# Designing a nanobody against a Planctomycetota nucleotidyltransferase

The target is a nucleotidyltransferase from Planctomycetota, possibly one domain of it: MLNQDYKEMLQILQKHDVDYILVGAYALAAHGYPRSTLDIDIWVKPDKDNSVKLYKALVEFGAPLDGINEDTFKEKGIIFQIGVAPCRIDIITEISGDIKFADAKRRSIKAKFEGISPNILSVDDLIKNK

The starting nanobody, numbered sequentially along the chain: EVQLVESGGGLVQAGGFLRLSCELRGSTFDNVAVAWFRQAPGKEREFVAGMNEYTDYAEFVKGRFTISRDNAKSTVYLQMSSLKPEDTAIYFCARARGFLLRRKPEDYDYWGRGTQVTVSS

This is the structural model for those sequences.
């Protein structure tokens, strides 16, 4: 079960047509390895159009945006965190394992989380990522 | 039965200071995000500062206002210093629907009645 903030973030990302894949612990949970309290890790496509869409989504979410603009997420290697443990949203433009976003997206699955259908990193890619 | 009760507003001269208090009643303090918003006449409510396990400040008040809490008293404080006439507004305390600090009023589901702050020149 997603907490309220995570659910609303995913709803807003969908509303703004942000290209993303859930990774990390919530991706594991979607494949049948449930977790109790975990950060949510959101891998976003690192390009300019997606960066603009993501920025608008973050403004609608009401995130603290010091140092963030429409170009922030266009390049790989960016990590942006909202909150602190045990309730934190991580937005990242790169994951380990030498995996390209387009390839991972094609391999991803759609899950159902309380009326939201996020793309989830495949089991094979989760293994490569770790 | 969640209630938020603000106090500490008043009239102060420019350059002065005030401390606002917000008591949470009927709610635990665990993973509760509380924020101060303000509303000047003819303007929309705007985020001022918020607190959970971390703090967030609007740019227009950074360096002048400090948010803190006393868990034993279930109270959040806004220490306001270097006050300016443009800080004149009704200040509202609010509790977030979720656990994260967010800057939009629609993300808050419990509101106090507000306390007036007036800064004269």
């Amino acid at each position: 079960m997603l907490n309220q903030d995570y659910k609303e973030m995913l709803q807003i990302l969908q509303k703004h047509d942000v290209d993303y894949i859930l990774v990390g612990a919530y991706a594991l949970a979607a494949h049948g390895y449930p977790r109790s309290t975990l950060d949510i890790d959101i891998w976003v496509k690192p390009d300019k159009d997606n960066s603009v869409k993501l920025y608008k989504a973050l403004v609608e979410f009401g995130a603290p945006l010091d140092g963030i603009n429409e170009d922030t997420f266009k390049e790989k290697g960016i990590i942006f965190q909202i909150g602190v443990a045990p309730c934190r949203i991580d937005i990242i433009t790169e994951i380990s394992g030498d995996i390209k976003f387009a390839d991972a997206k094609r391999r991803s699955i759609k899950a159902k989380f309380e009326g939201i259908s996020p793309n989830i990193l495949s089991v094979d890619d989760l293994i490569k990522n770790k | 039965e969640v209630q938020l009760v603000e106090s500490g507003g008043g009239l102060v001269q420019a350059g002065g200071f005030l401390r606002l208090s917000c008591e949470l009643r009927g709610s635990t303090f665990d993973n509760v995000a509380v924020a101060w918003f303000r509303q000047a006449p003819g303007k929309e409510r705007e985020f001022v500062a918020g607190m959970n396990e971390y703090t967030d400040y609007a740019e227009f008040v950074k360096g002048r206002f400090t948010i803190s809490r006393d868990n034993a008293k279930s109270t959040v404080y806004l220490q306001m210093s270097s006050l300016k006439p443009e800080d004149t507004a009704i200040y509202f305390c609010a509790r977030a629907r979720g656990f994260l600090l967010r800057r939009k009023p629609e993300d808050y589901d419990y509101w106090g009645r507000g306390t007036q702050v007036t800064v004269s020149s």

All structures and binding outcomes here are computational predictions, and none has been measured.

(1) The first variant is p.Arg103Trp, in the nanobody's CDR3 loop, where the arginine forms a backbone-to-backbone hydrogen bond with target Gly62. Predicted binding is sharply reduced, and the model cannot place the variant reliably on the target. Tryptophan has the same backbone groups, so the likely cause is the exchange of a flexible, positive side chain for a bulky, neutral one. The starting sequence remains the working design.

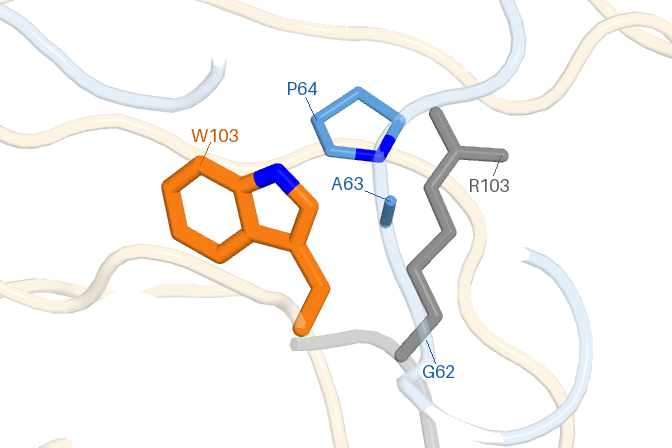
The p.Arg103Trp change beside target Gly62, Ala63 and Pro64, with the old side chain in gray, the new one in orange and target residues in blue. The close-ups each come from a single predicted structure, whose polar contacts are dashed; only those that persist from model to model count as bonds in the text.

(2) Two CDR3 changes come together in p.Arg102Ile + p.Lys104Gln. Arg102 forms salt bridges with target Asp5 and Glu8, lies against target Phe61 and hydrogen bonds to its backbone, while Lys104 touches target Glu60. The result is a large predicted loss, with no dependable bound structure, and neither change is kept. Removing positive charges from beside acidic residues is a plausible cause, though the blame cannot be divided.

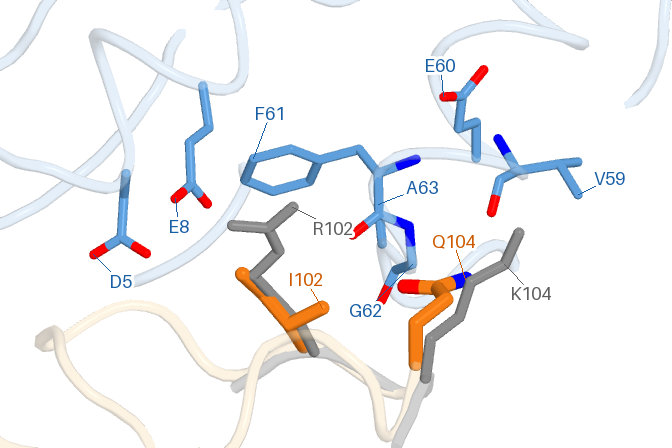
The p.Arg102Ile + p.Lys104Gln variant laid onto the working design's pose, near target Asp5, Glu8, Glu60 and Phe61.

(3) Next is p.Asp107His, also in CDR3, where the aspartate sits close to another negative charge, target Glu8. Predicted binding is improved, and this becomes the working design. His107 rests against target Phe61 and hydrogen bonds to its backbone, while the nanobody's Lys104 lets go of target Glu60. The benefit probably comes from relieving repulsion while adding a ring that can make both polar and nonpolar contacts.

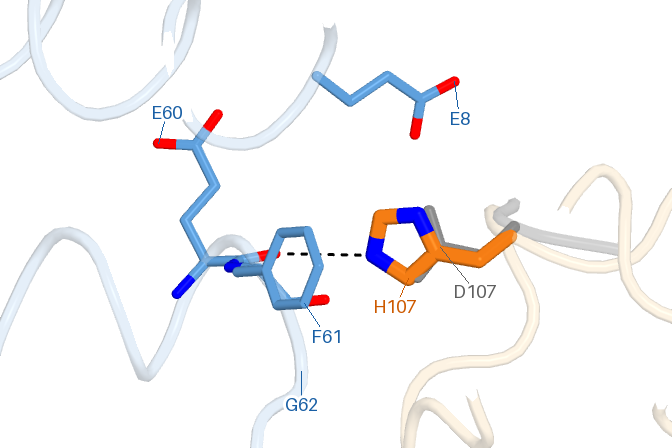
The p.Asp107His change with target Glu8, Glu60, Phe61 and Gly62.

(4) In CDR2, p.Tyr54His replaces a tyrosine that leans on target Gly83 and Val84. The predicted effect is strongly negative, so tyrosine stays. His54 reaches Val84 but not Gly83. Elsewhere in the nanobody, Asp56 picks up target Pro64, but Arg103 loses that same proline and Arg97 loses target Gln4. The smaller ring may cover this target loop too poorly to hold the rest of the interface in position.

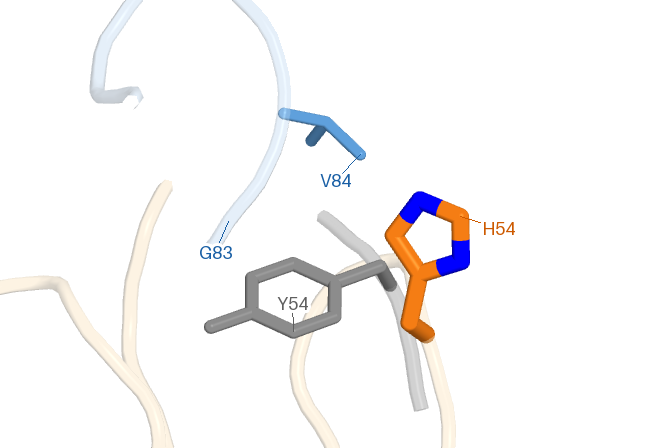
The p.Tyr54His change beside target Gly83 and Val84.

(5) The variant p.Tyr54Asn + p.Asp56Ser alters the same tyrosine, along with a CDR2 aspartate that lies near the like charge of target Asp66. It is predicted to weaken binding greatly and is set aside. Asn54 keeps only the Val84 contact, and Ser56 just grazes target Pro64. Losing Gly83 echoes the histidine variant and suggests that tyrosine's reach matters, although the serine may contribute too.

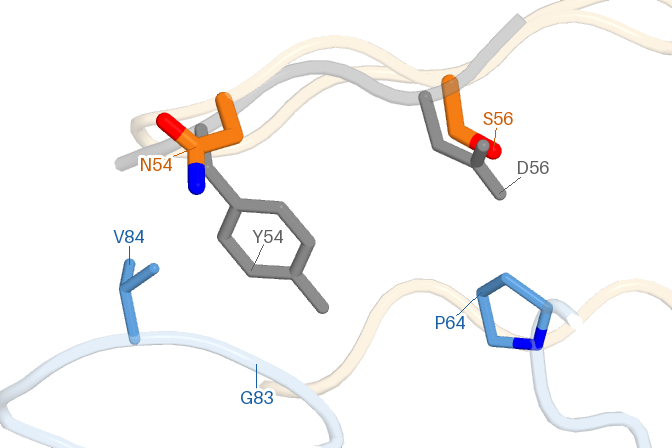
The p.Tyr54Asn + p.Asp56Ser changes with target Pro64, Gly83 and Val84.

(6) With p.Arg102Gly + p.Arg103Tyr, neighboring CDR3 arginines change together. Arg102 engages target Asp5, Glu8 and Phe61. In the working design, Arg103 adds contact with target Pro64 and a salt bridge with target Asp66 to its Gly62 backbone bond. Predicted binding is greatly reduced, no convincing complex emerges, and both arginines are retained. Neither replacement can pair with an acidic side chain, which probably leaves the loop poorly anchored.

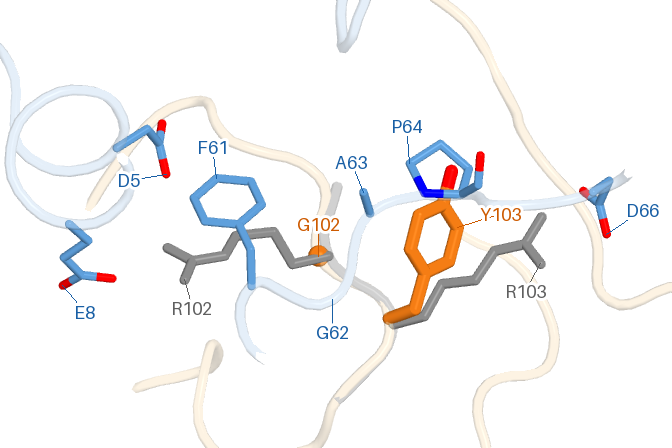
The p.Arg102Gly + p.Arg103Tyr variant superimposed on the working design's pose, near target Asp5, Glu8, Phe61, Pro64 and Asp66.

(7) The change p.Lys104Arg swaps one positive CDR3 residue for another. The lysine now touches target Val59 and hydrogen bonds to its backbone. Predicted binding is essentially unchanged, and the working design keeps lysine. Arg104 settles against target Glu60 and Gly62 instead, suggesting that a long, basic side chain has several comparable ways to lie here.

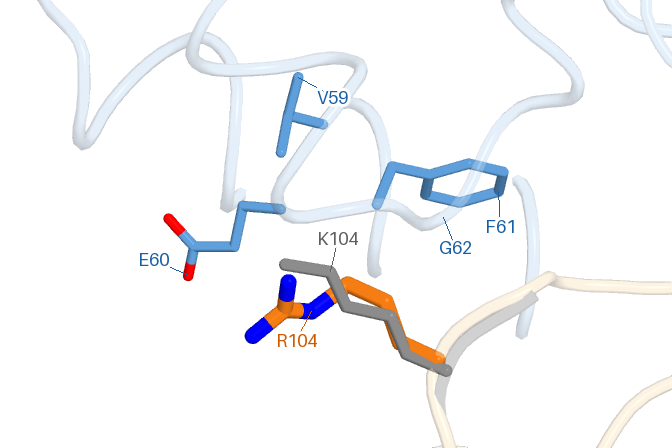
The p.Lys104Arg change beside target Val59, Glu60, Phe61 and Gly62.

(8) In CDR3, p.Leu100Pro replaces a leucine that nestles among target Phe61, Ile82, Cys87 and Ile89. The leucine also touches target Asp5 and hydrogen bonds to it through its own backbone. A large predicted loss follows, with the binding position left uncertain, so leucine stays. Proline has no backbone NH to donate and is probably too short to fill this hydrophobic pocket.

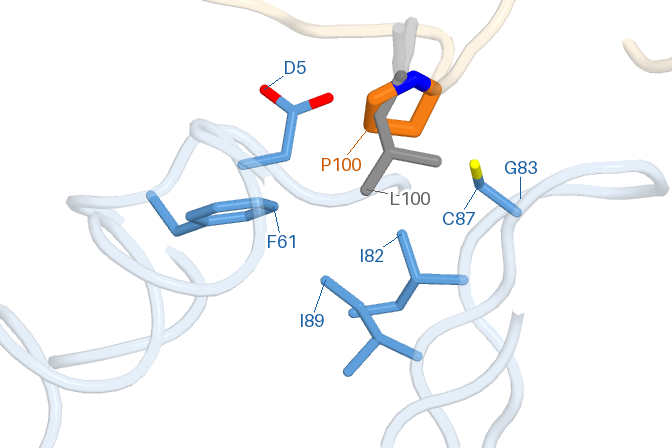
The p.Leu100Pro change among target Asp5, Phe61, Ile82, Cys87 and Ile89.

(9) The pair p.Tyr54Trp + p.Leu100Val enlarges the ring next to target Gly83 and Val84 and shortens the side chain in the pocket around target Phe61 and Ile82. The predicted effect is strongly negative, with no trustworthy placement of the nanobody, and both changes are dropped. Valine may not reach deep enough, tryptophan may be the wrong shape, or both.

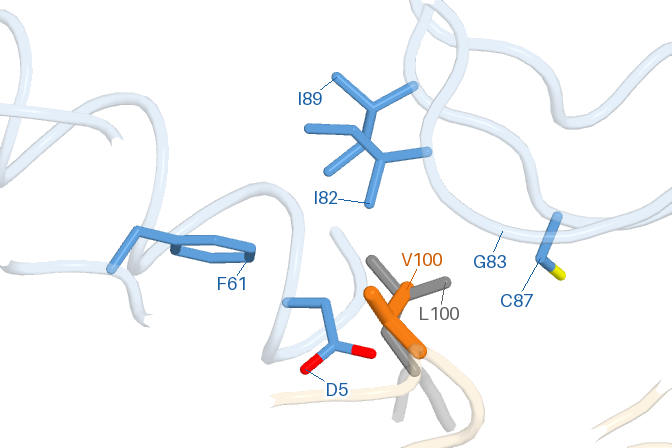
The p.Leu100Val change with target Asp5, Phe61, Ile82, Cys87 and Ile89.

(10) On its own, p.Arg102Lys keeps the positive charge of the residue that bridges target Asp5 and Glu8 and bonds to the target's Phe61 backbone. Predicted binding is sharply reduced, so arginine remains. Lys102 still pairs with Glu8 and touches target Phe61 and Gly62, and the nanobody's Asp56 gains target Pro64. However, the Asp5 salt bridge and the Phe61 hydrogen bond are gone. Charge alone seems insufficient: arginine's broad guanidinium group can serve several partners at once, which lysine's compact amine does less well.

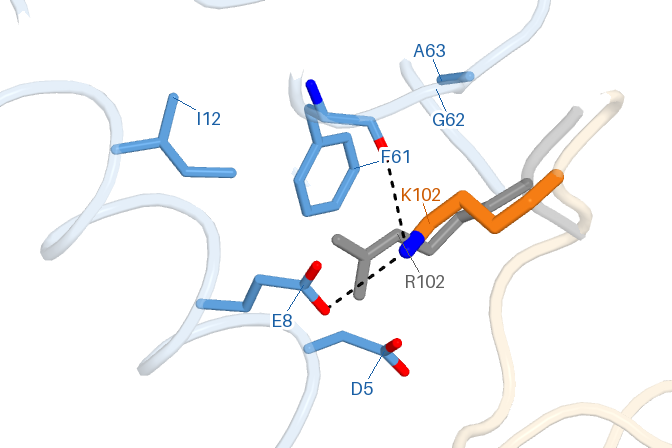
The p.Arg102Lys change near target Asp5, Glu8, Phe61 and Gly62.

(11) The variant p.Glu53Met + p.Phe99Arg spans two loops. Glu53 in CDR2 only brushes target Val84 and Ala85, while Phe99 in CDR3 touches target Cys87 and hydrogen bonds through its backbone to target Asp5. There is a predicted gain, and both changes join His107 in the working design. Met53 skims Val84, Arg99 keeps the phenylalanine's contacts, and the nanobody's Lys104 gains target Gly62. These small differences hardly explain the result. A more positive nanobody may suit this acidic surface, but neither change can be credited alone.

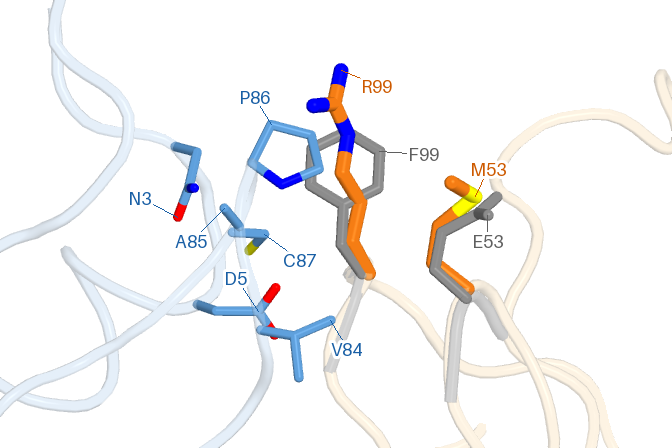
The p.Glu53Met + p.Phe99Arg changes with target Asn3, Asp5, Val84, Ala85 and Cys87.

(12) Back in CDR2, p.Asp56Ile removes the negative charge that sits near target Asp66. It is predicted to weaken binding and is not adopted. Ile56 rests on target Pro64, and the nanobody's Lys104 trades its contact with target Gly62 for a hydrogen bond to the target's Val59 backbone. The contacts give no clear reason for the loss, but they show that removing an apparent repulsion need not help.

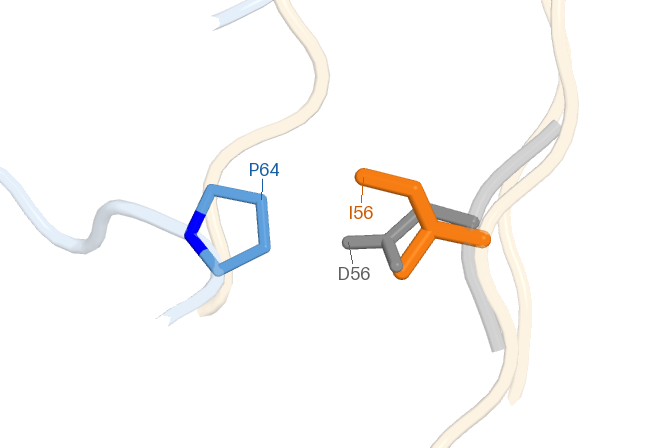
The p.Asp56Ile change beside target Pro64.

(13) The change p.Arg103Ser shortens the CDR3 residue that bonds to the target's Gly62 backbone, lies along target Pro64 and pairs with target Asp66. The predicted loss is large, and arginine is kept. Ser103 preserves the backbone bond and adds another hydrogen bond to Gly62, but reaches neither Pro64 nor Asp66. The nanobody's framework Lys62 takes up a salt bridge with Asp66, while its His107 loses the bond to target Phe61 and its Lys104 leaves target Gly62. The new interactions apparently cannot make up for the long arginine side chain.

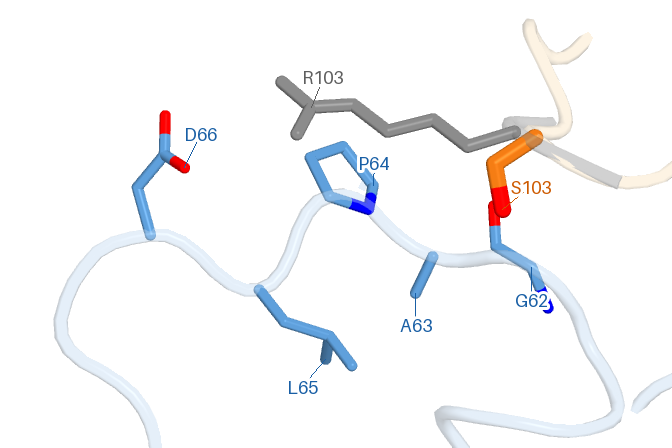
The p.Arg103Ser change along the target loop from Gly62 to Asp66.

(14) In p.Arg102Ser, a small polar residue replaces the arginine that links target Asp5, Glu8 and Phe61. The predicted effect is strongly negative, the bound arrangement is unresolved, and the working design stands. Serine is uncharged and probably far too short to span these partners, in keeping with the lysine result.

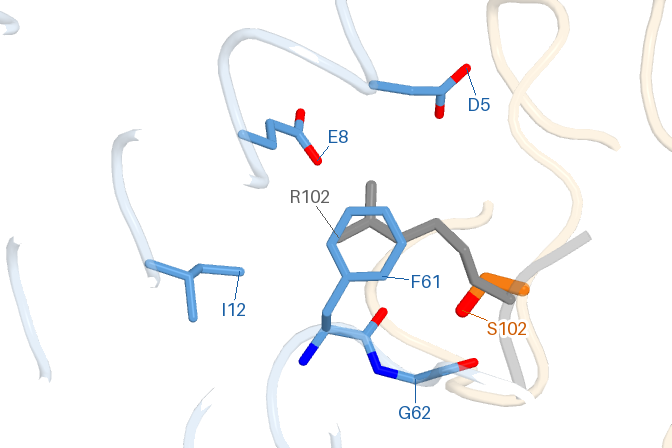
The p.Arg102Ser variant laid onto the working design's pose, near target Asp5, Glu8, Ile12 and Phe61.

(15) The variant p.Gly98Leu + p.Arg102Val adds a side chain to a CDR3 glycine that only just meets target Asp5, and again replaces the arginine facing target Asp5, Glu8 and Phe61. Predicted binding is greatly reduced, with no reliable model of the complex, and neither change is carried forward. Losing Arg102 could account for this by itself, so the variant says little about leucine at position 98.

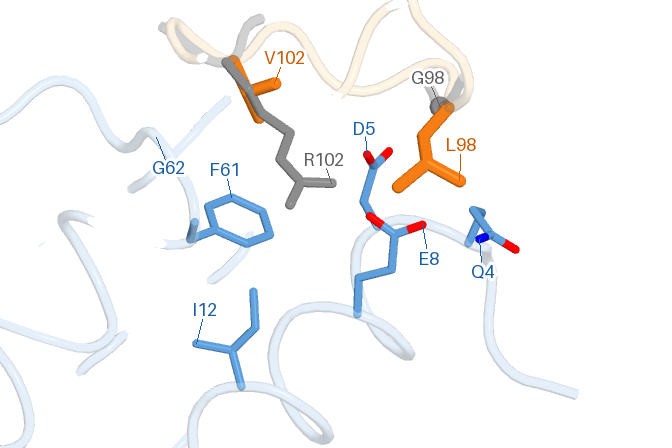
The p.Gly98Leu + p.Arg102Val variant superimposed on the working design's pose, near target Gln4, Asp5, Glu8 and Phe61.

(16) With p.Arg103Gly, the residue that engages target Gly62, Pro64 and Asp66 gives up its side chain entirely. This is predicted to weaken binding greatly, so Arg103 stays. Gly103 holds only the backbone bond to Gly62, and the nanobody's Lys104 shifts from that glycine to a hydrogen bond with the target's Val59 backbone. As with serine, the backbone bond survives without rescuing the design, which points to the arginine's charge and reach.

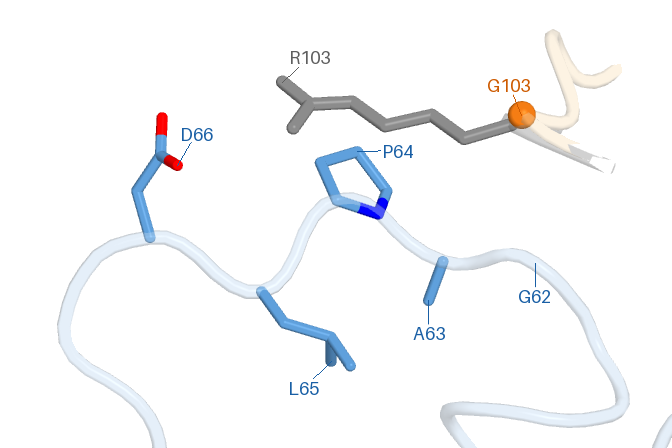
The p.Arg103Gly change with target Gly62, Ala63, Pro64 and Asp66.

(17) The change p.Leu100His puts a polar ring where leucine bonds to target Asp5 and fills the pocket of target Phe61, Ile82, Cys87 and Ile89. It brings a large predicted loss and no well-defined complex, so leucine is retained. Histidine can still offer a backbone NH, which suggests that the side chain's shape and hydrophobicity are important in their own right.

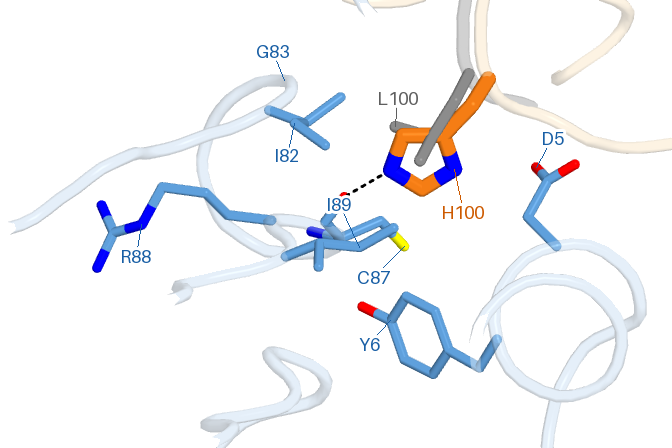
The p.Leu100His change among target Asp5, Ile82, Cys87 and Ile89.

The best design overall is the one from variant 11, carrying p.Glu53Met + p.Phe99Arg + p.Asp107His. Its predicted binding is greatly improved over the start, and its interface is modelled with confidence.

Its sequence is: EVQLVESGGGLVQAGGFLRLSCELRGSTFDNVAVAWFRQAPGKEREFVAGMNMYTDYAEFVKGRFTISRDNAKSTVYLQMSSLKPEDTAIYFCARARGRLLRRKPEHYDYWGRGTQVTVSS

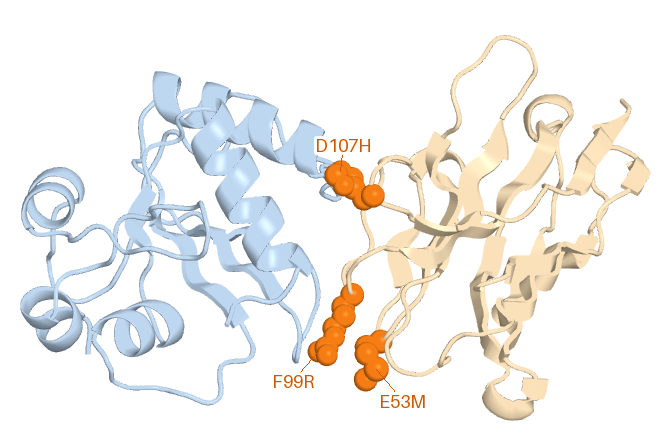
The whole final complex, with the target in pale blue, the nanobody in pale orange and the side chains that differ from the start as orange spheres.

The predictions favor a binder whose CDR3 combines a hydrophobic anchor with well-placed positive charges. Position 100 suits leucine, which fills the pocket of target Phe61, Ile82, Cys87 and Ile89 while its backbone bonds to target Asp5. Position 102 suits arginine, which joins target Asp5, Glu8 and Phe61 in a way that even lysine does not reproduce. Position 103 also suits arginine, reaching across target Pro64 to Asp66. In CDR2, tyrosine at position 54 is the favored cover for target Gly83 and Val84.

Around that core, the predictions prefer histidine to aspartate at position 107, where it ends up hydrogen bonding to the backbone of target Glu60 and Phe61. The nanobody's Arg97 pairs with target Glu8, though it was never varied. Position 104 accepts lysine or arginine, and Met53 and Arg99 are supported only as a pair.

The changes to avoid, by these predictions, are replacing Arg102 or Arg103, putting proline or a polar ring at position 100, shrinking Tyr54, and placing an acidic residue near target Glu8. Not every like charge needs removing, however: the best design keeps its Asp56 and Glu59 near target Asp66, and isolating the removal of Asp56 with isoleucine gives a predicted loss.